# Exploring Mutations in a Nanobody against a Bacteroides DUF1573 Domain-Containing Protein

The target was a DUF1573 domain-containing protein from Bacteroides, of which the sequence below may be a single domain. The binder was a nanobody, numbered sequentially along the chain shown.

Target sequence: MNDMNLNGPLLYSIFLWLFVSVTSCSHRTSQNQENNVFTAQVTFNDSIHDFGTFSSDNPTQKYIFFFMNRSNVPAVILNVTPSCRCISTEYTREVVLPGKSGKVEVTFDGTKSAVGYFDKSVQIRMNSPHTYTLNIKGHME

Starting nanobody sequence: QVQLVESGGGLVQAGGSLRLSCAASGFTSPIDVVYWYRQAPGKEREWVAAIVIANGPTEYADSVKGRFTISRDNAKNTVYLQMNSLKPEDTAVYYCYVFANGAYWGQGTQVTVSA

In silico complex, binder last:
């Protein structure tokens, strides 16, 4: 009498192949998320500063924006582009390690601007796919 | 296609020197910054040195300051790491990292410093 006990390992092996294929497809989608782990990411304490109202007799106004490196990659400021010749900047030139802080000092020179309200921007490019924008505003009278 | 190729690794006695190269090709965006990293067995990958290509500052981890020098040859699109006064604790795989509208890694070159 032929006992047709099928060898369980053979049937089990076929199912294992199918499960492995399905699992491999789902893991490829999550790798796109990890590309951001290798670029810098910072958080500014604030990104907008209002100088309020000030006199054209005191036309120079300064503010320091601080940032912290929230990524696992050292951060560096590559380029700072003000929207106006009325703005100059000084900024951290060194590499800012993970968990450390840097700064961008913005100087508004009211001698190079008309009296009245202003709203100006500063674009900051870093070793990041994200471009950071800081704003300064005020009213010079 | 983008390629980063490290070379110049090897076996050297303590106190010796090696020069690593990171040759870049196939980039369509400007290379903005190059880092050297290293990873010793059983340890996390650590940053070693940086050069900002366009405007020039170099920076070093405290453990290598005064011994290592990062430099560049823009004509060859290549960054170097000159490693002097090597110590056994410098033994690691050394990786080139490039930021050029995205992050890129080389495959690494082994440096082994014997006592």

Every structure and every outcome described here was computed, not measured, and whether any of these designs really binds is unknown.

In the starting model, the nanobody's CDR3 lay against the target's Phe38, a helix residue, and the neighbouring Thr39. Tyr97 packed on Phe38 and its side chain hydrogen-bonded to that residue's backbone, while Phe99 lay against Thr39, Asn127 and Ser128. CDR1 and CDR2 covered the target loops around Pro74, Val76 and Val95, with Asp32 reaching the strand residue Leu78. This design was the first baseline. In each round, mutations were made to the baseline, which was replaced only when a variant was predicted to be better.

## 1. Round 1: positions 35, 57, 97 and 99

The mutations were asparagine in place of Tyr35 (CDR1), phenylalanine in place of Pro57 (CDR2), and phenylalanine in place of Tyr97 and lysine in place of Phe99 (both CDR3). Tyr35 had packed on the target's Pro74 and hydrogen-bonded to its backbone and to Asn127. Pro57 had only brushed the target's Arg93.

Carrying these four mutations, the binder was predicted to form a far weaker interaction with the target than the baseline did, and the baseline stood. The modelled pose was a different one. Lys99 formed a salt bridge with the target's Asp46, and Phe57 packed on Phe66, but Asn35 and Phe97 made only marginal contact. The new charge pair probably did not make up for the aromatic contacts left behind.

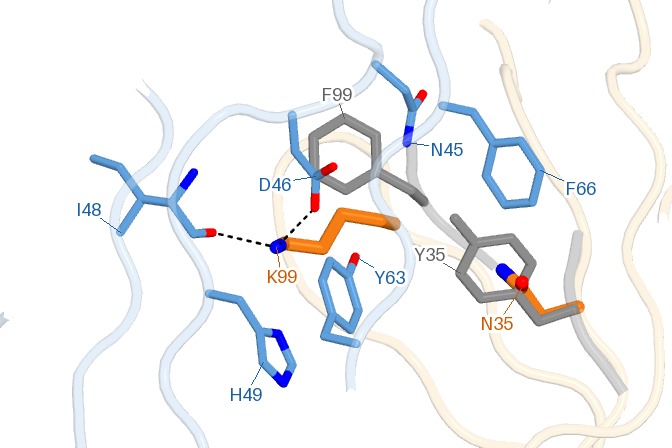
Lysine in place of Phe99 and asparagine in place of Tyr35, with the old side chains in gray, the new ones in orange and target residues including Asp46, Ile48 and Phe66 in blue; the old binder is laid onto the new pose. Only one of the repeated predictions is pictured each time, with dashes for its possible hydrogen bonds; a bond that most other predictions lack is treated as absent in the text.

## 2. Round 2: positions 29, 55, 57 and 103

Phenylalanine in place of Ser29 (CDR1), serine in place of Asn55, serine in place of Pro57 (both CDR2) and glycine in place of Ala103 (CDR3) were introduced together. Ser29 and Asn55 had no steady contact with the target, and Pro57 had little. Ala103 packed on the target's Phe38.

Following these mutations, the binder was predicted to bind the target far more weakly, so none was kept. The model did not settle on a trustworthy pose, which leaves the new contacts unreadable. Glycine has no side chain to offer Phe38, a possible part of the loss, though the other three mutations cannot be excluded.

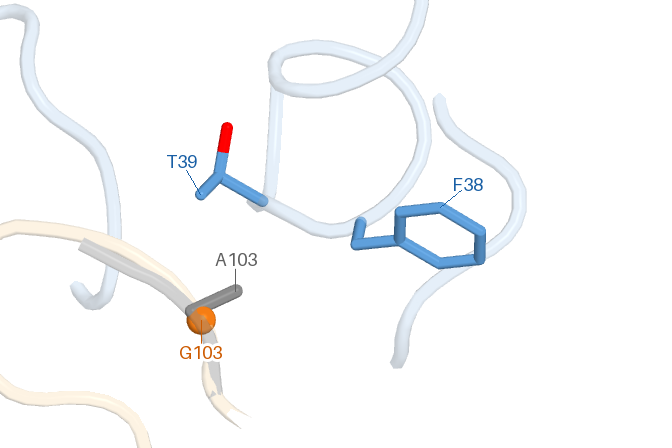
Glycine in place of Ala103, near the target's Phe38 and Thr39, with the variant laid onto the earlier design's pose.

## 3. Round 3: positions 59 and 97

Here arginine took the place of Glu59 (CDR2) and serine the place of Tyr97 (CDR3). Glu59 had packed on the target's Val95, and Tyr97 held Phe38 by packing and by its hydrogen bond.

Against the baseline, the variant was predicted to lose on affinity by a wide margin, and the baseline was retained. The pose shifted. Arg59 still packed on the target's Val95, but Ser97 kept no steady contact at all. Serine is small and lacks an aromatic ring, so the loss of the Phe38 contact is the likelier explanation.

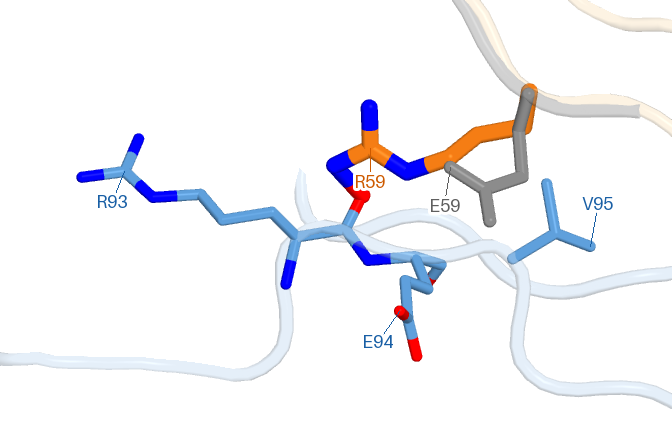
Arginine in place of Glu59, near the target's Arg93, Glu94 and Val95, with the old binder laid onto the new pose.

## 4. Round 4: positions 55, 57, 97 and 99

The mutations were serine in place of Asn55 and valine in place of Pro57 in CDR2, with valine in place of Tyr97 and aspartate in place of Phe99 in CDR3. The two CDR2 residues contributed little to the interface. The two CDR3 aromatics covered the target's Phe38, Thr39, Asn127 and Ser128.

With these mutations, the predicted interaction was again far weaker than that of the baseline, which remained unchanged. No reliable pose emerged, so the new contacts cannot be described. Both CDR3 aromatics had been removed at once, and valine cannot form the hydrogen bond that Tyr97 made, which may account for much of the loss.

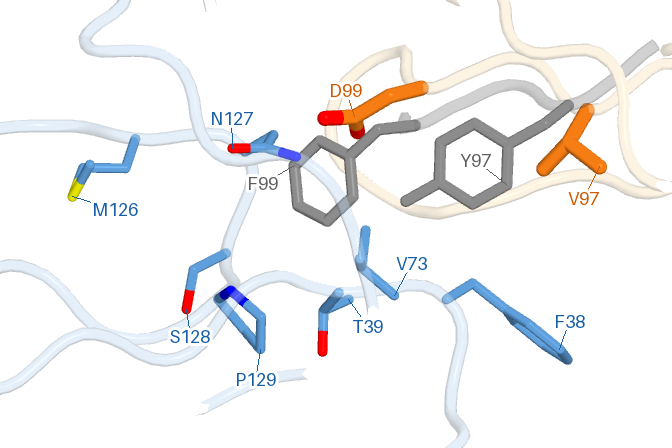
Aspartate in place of Phe99 and valine in place of Tyr97, near target residues including Phe38, Thr39, Asn127 and Ser128.

## 5. Round 5: positions 33 and 52

Leucine was placed at Val33 (CDR1) and isoleucine at Val52 (CDR2). Val33 had made only light contact with the target's Val76 and Asn127, whereas Val52 packed on Val76.

Following both mutations, the binder was predicted to bind the target more strongly, and both were carried forward in a new baseline. Leu33 now packed firmly on Val76 and Asn127, and Ile52 kept its place on Val76. Trp47, a framework residue, also gained contact with the target's Val95, and Glu59 with Glu94. The likely reason is that slightly larger nonpolar side chains filled more of the space around Val76, though the two mutations were not separated.

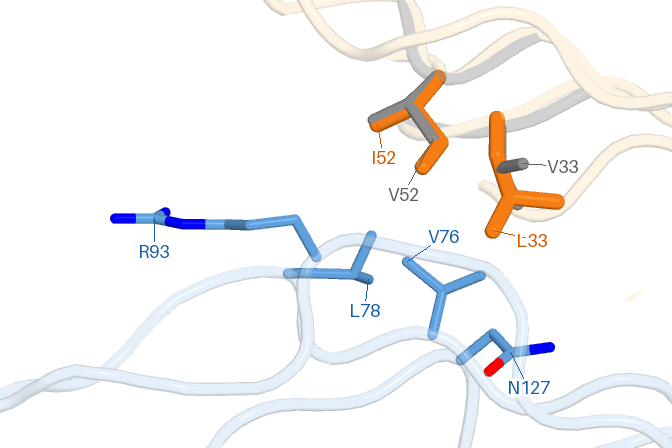
Leucine in place of Val33 and isoleucine in place of Val52, near the target's Val76, Leu78, Arg93 and Asn127, with the old binder laid onto the new pose.

## 6. Round 6: positions 32 and 103

This round combined asparagine in place of Asp32 (CDR1) with leucine in place of Ala103 (CDR3). Asp32 had packed on the target's Leu78 and formed a salt bridge with Arg125. Ala103 packed on Phe38.

Against the baseline, this variant was predicted to fall far behind on affinity, and neither mutation was kept. The pose was too uncertain for its contacts to be read. Asparagine carries no charge and could not have kept the salt bridge, but the contribution of Leu103 remained unresolved.

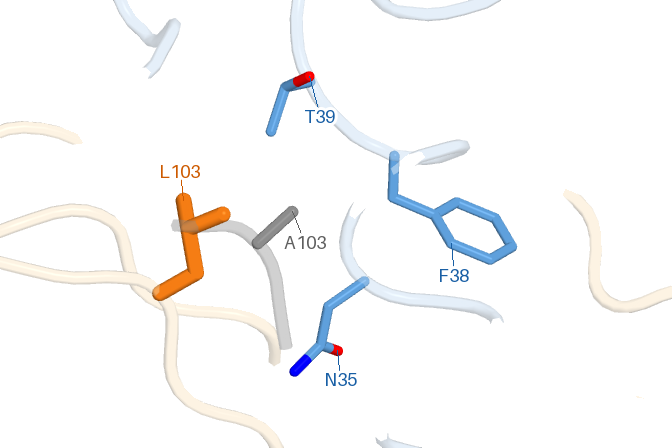
Leucine in place of Ala103, near the target's Asn35, Phe38 and Thr39.

## 7. Round 7: positions 99 and 104

Proline in place of Phe99 and phenylalanine in place of Tyr104, both in CDR3, were tested. In the current baseline, Phe99 packed on the target's Thr39, Leu78, Asn127 and Ser128. Tyr104 only grazed the target's Asn32.

Carrying this pair, the binder was predicted to interact far more weakly than the baseline, which stayed in place. Again there was no dependable pose. Because Tyr104 had so little contact to lose, the replacement of a large aromatic residue by the smaller proline seems the likelier cause.

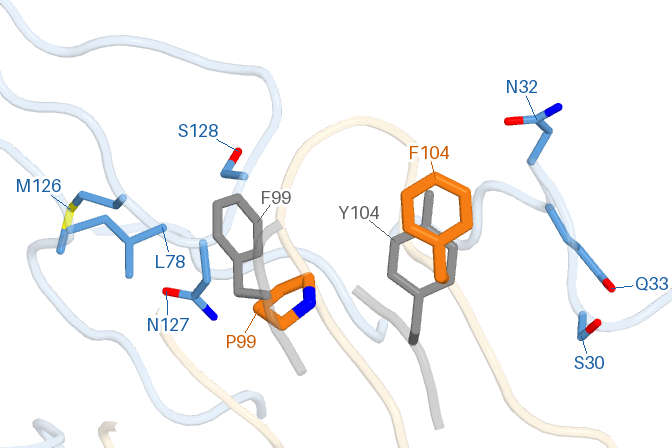
Proline in place of Phe99 and phenylalanine in place of Tyr104, near target residues including Asn32, Leu78, Asn127 and Ser128.

## 8. Round 8: positions 33 and 97

Isoleucine replaced Leu33 (CDR1), and lysine replaced Tyr97 (CDR3). Leu33 packed on the target's Val76 and Asn127, and Tyr97 still packed on Phe38 and hydrogen-bonded to its backbone.

Following these mutations, binding was predicted to be far weaker, and the baseline was unchanged. The model gave no pose that could be relied on. Isoleucine is close to leucine in size and polarity, so the exchange of an aromatic side chain for a charged one at position 97 is the more probable source of the loss.

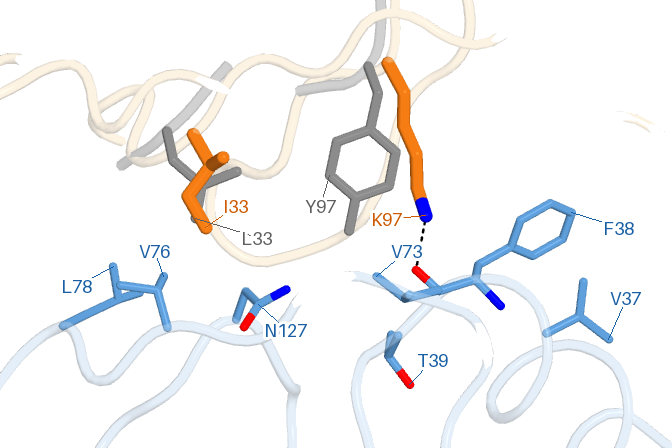
Isoleucine in place of Leu33 and lysine in place of Tyr97, near target residues including Phe38, Val76 and Asn127.

## 9. Round 9: positions 57 and 99

The mutations were arginine in place of Pro57 (CDR2) and tryptophan in place of Phe99 (CDR3). Pro57 had barely met the target's Arg93, while Phe99 was well packed against Thr39, Leu78, Asn127 and Ser128.

Against the baseline, the double variant was predicted to win on affinity, and both mutations were carried forward. Arg57 now packed on the target's Arg93 and Glu94. Trp99 held Thr39, Asn127 and Ser128, although the packing on Leu78 was no longer seen. Arginine's positive charge suits the neighbourhood of Glu94, which may have helped, but the share owed to tryptophan is unknown.

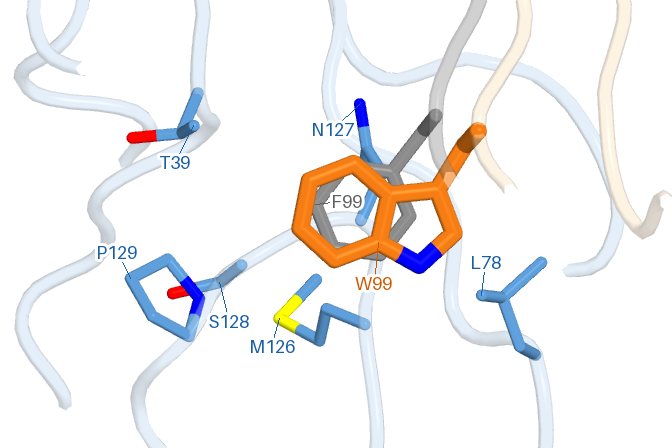
Tryptophan in place of Phe99, near target residues including Thr39, Leu78, Asn127 and Ser128.

## 10. Round 10: positions 35, 52, 55 and 97

Arginine in place of Tyr35 (CDR1), valine in place of Ile52, aspartate in place of Asn55 (both CDR2) and phenylalanine in place of Tyr97 (CDR3) were combined. Tyr35 packed on the target's Pro74 and hydrogen-bonded to its backbone, Ile52 packed on Val76, and Asn55 lightly touched Arg93.

With these four mutations, the predicted interaction was far weaker than that of the baseline, and none was kept. The binder adopted a different pose, in which Arg35 hydrogen-bonded to the backbone of the target's Ile77 and Arg93, and Phe97 packed on Val95 instead of Phe38. Phenylalanine keeps the ring of Tyr97 but not its hydroxyl, so the hydrogen bond to Phe38 could not persist, one plausible contribution among several.

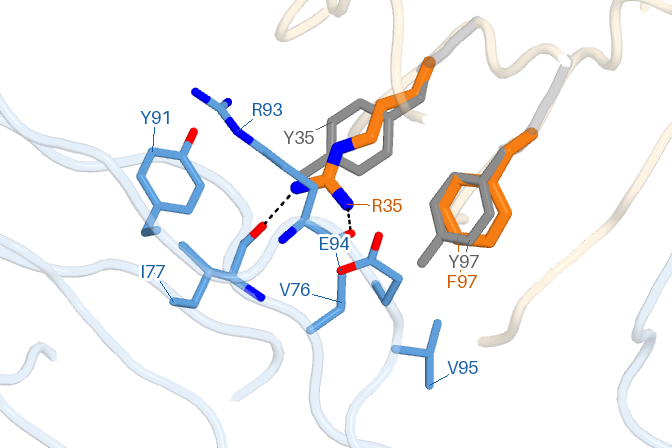
Arginine in place of Tyr35 and phenylalanine in place of Tyr97, near target residues including Ile77, Arg93 and Val95, with the old binder laid onto the new pose.

## 11. Round 11: positions 35, 57, 99 and 103

Alanine in place of Tyr35 (CDR1), lysine in place of Arg57 (CDR2), and phenylalanine in place of Trp99 and histidine in place of Ala103 (both CDR3) were introduced. Tyr35, Arg57 and Trp99 all packed on the target, whereas Ala103 now had only slight contact with Asn35, Phe38 and Thr39.

Following these mutations, the binder was predicted to bind far more weakly, and the baseline held. No pose was certain enough to interpret. Lysine and phenylalanine were fairly conservative changes, so the removal of nearly the whole Tyr35 side chain is a reasonable suspect, though not an isolated one.

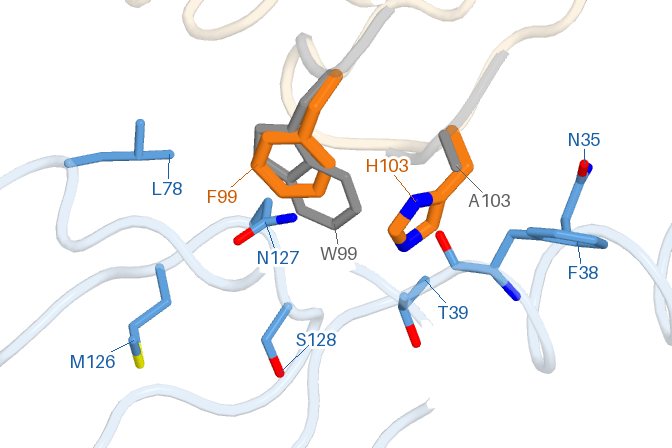
Phenylalanine in place of Trp99 and histidine in place of Ala103, near target residues including Phe38, Thr39 and Asn127, with the variant laid onto the earlier design's pose.

## 12. Round 12: positions 52, 59, 99 and 103

Tryptophan replaced Ile52 and asparagine replaced Glu59 in CDR2, while glutamine replaced Trp99 and tyrosine replaced Ala103 in CDR3. Ile52 packed on the target's Val76, Glu59 on Glu94 and Val95, and Trp99 on Thr39, Asn127 and Ser128.

Against the baseline, this variant was predicted to lose heavily on affinity, and nothing was carried forward. The pose was once more unreliable. Glutamine is polar and has no aromatic ring, which may have weakened the Trp99 site, but four simultaneous mutations prevent a firm assignment.

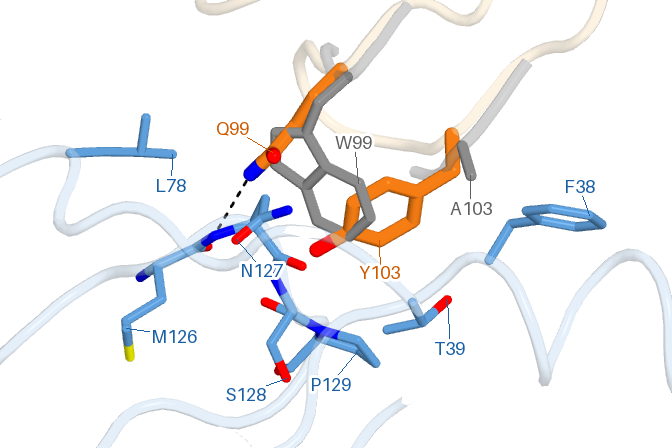
Tyrosine in place of Ala103 and glutamine in place of Trp99, near target residues including Phe38, Thr39, Asn127 and Ser128.

## 13. Round 13: positions 35, 59, 99 and 103

The mutations were isoleucine in place of Tyr35 (CDR1), tyrosine in place of Glu59 (CDR2), and leucine in place of both Trp99 and Ala103 (CDR3). The old residues made the same contacts as in the previous rounds.

Carrying them, the binder was predicted to form a far weaker interaction than the baseline, which was kept. Ile35 still packed on the target's Pro74 but had lost the hydrogen bond, and Tyr59 kept Glu94 and Val95. Leu99 packed on Leu78 and Asn127 only, and Leu103 made slight contact. Tyr97, though unmutated, no longer packed on Phe38. Isoleucine cannot hydrogen-bond through its side chain, which probably explains part of the loss.

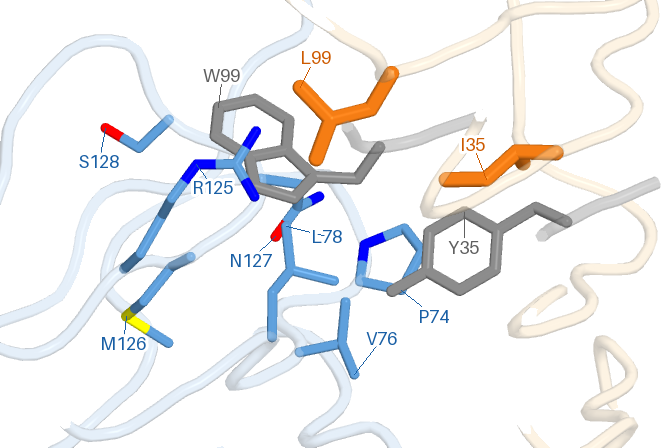
Leucine in place of Trp99 and isoleucine in place of Tyr35, near target residues including Pro74, Leu78, Asn127 and Ser128.

## 14. Round 14: positions 35 and 57

Arginine in place of Tyr35 (CDR1) was paired with tyrosine in place of Arg57 (CDR2). Tyr35 was still engaged with the target's Pro74, and Arg57 with Arg93 and Glu94.

Following this pair of mutations, the binder was predicted to bind the target far more weakly, and the baseline stood. The pose changed: Arg35 hydrogen-bonded to the backbone of the target's Ile77, Leu78 and Arg93, and Tyr57 packed on Phe38, Leu78 and Asn127. Tyrosine lacks the positive charge that had faced Glu94, a possible factor, although the altered pose makes any single cause uncertain.

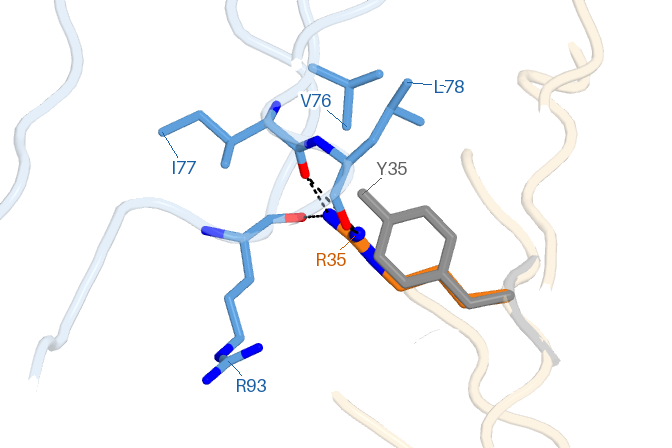
Arginine in place of Tyr35, near the target's Val76, Ile77, Leu78 and Arg93, with the old binder laid onto the new pose.

## 15. Round 15: positions 29, 55, 59 and 103

Valine in place of Ser29 (CDR1), serine in place of Asn55, lysine in place of Glu59 (both CDR2) and leucine in place of Ala103 (CDR3) were combined. Ser29 had no steady contact, Asn55 and Ala103 had little, and Glu59 packed on the target's Glu94 and Val95.

Against the baseline, the variant was predicted to win on affinity, and all four mutations were carried forward. Leu103 now packed on the target's Asn35 and Phe38, and Lys59 on Val95 and Leu97. The framework residues Tyr37 and Arg45 gained contact with Phe38, and Ile52 with Val95, while Trp47 lost Val95. A larger nonpolar side chain at position 103 probably suited Phe38 better, but its effect was not isolated; Val29 and Ser55 made no steady contact that would explain a gain.

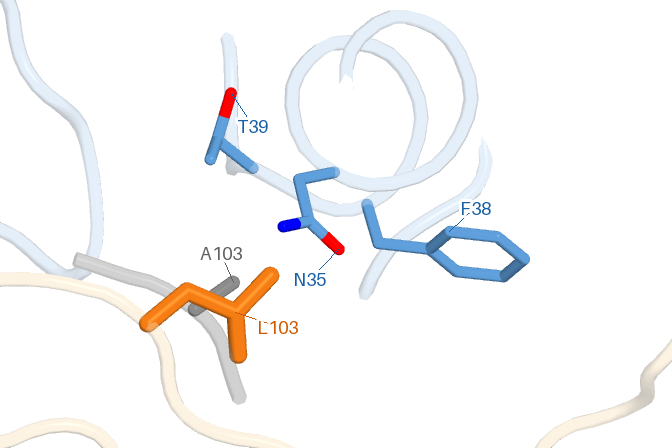
Leucine in place of Ala103, near the target's Asn35, Phe38 and Thr39.

## 16. The resulting design

The variant from round 15 was the overall best, and it was predicted to bind far more strongly than the starting nanobody. It combined the mutations accepted in rounds 5, 9 and 15.

Final nanobody sequence: QVQLVESGGGLVQAGGSLRLSCAASGFTVPIDLVYWYRQAPGKEREWVAAIIIASGRTKYADSVKGRFTISRDNAKNTVYLQMNSLKPEDTAVYYCYVWANGLYWGQGTQVTVSA

Its modelled interface was confident. Arg57 formed a salt bridge with the target's Glu94, and Tyr35 and Tyr97 both hydrogen-bonded to Asn127 as well as to the backbone of Pro74 and Phe38, respectively.

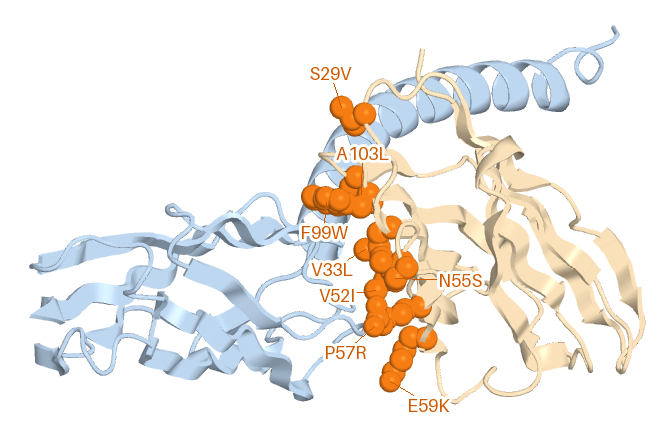
The whole final complex, with the target in pale blue, the binder in pale orange and the side chains that differ from the start shown as orange spheres.

## 17. What this target wants from a binder

The predictions favored an aromatic, hydrogen-bonding anchor at two binder positions. Tyr35 served the target's Pro74 and Tyr97 its Phe38, and every variant that replaced either was predicted to be far worse, though always alongside other mutations. Arginine at position 35 coincided with a changed pose both times.

Position 99 favored a large aromatic residue against the target's Thr39, Asn127 and Ser128. Lysine, aspartate, proline, glutamine and leucine all appeared in losing combinations, as did a return from tryptophan to phenylalanine.

Around the target's Val76, the predictions favored medium-sized nonpolar side chains, namely leucine at position 33 and isoleucine at 52. Near Glu94, arginine at position 57 was favored, and lysine at 59 suited Val95 and Leu97 in the final combination. Leucine at position 103 was favored against Phe38 only in that last context, having also appeared in two losing combinations. Asp32 was best left alone on present evidence, which amounts to one confounded test.

What the predictions advised against was chiefly the loss of aromatic side chains from positions 35, 97 and 99. New polar contacts won in a different pose did not compensate for them in any round.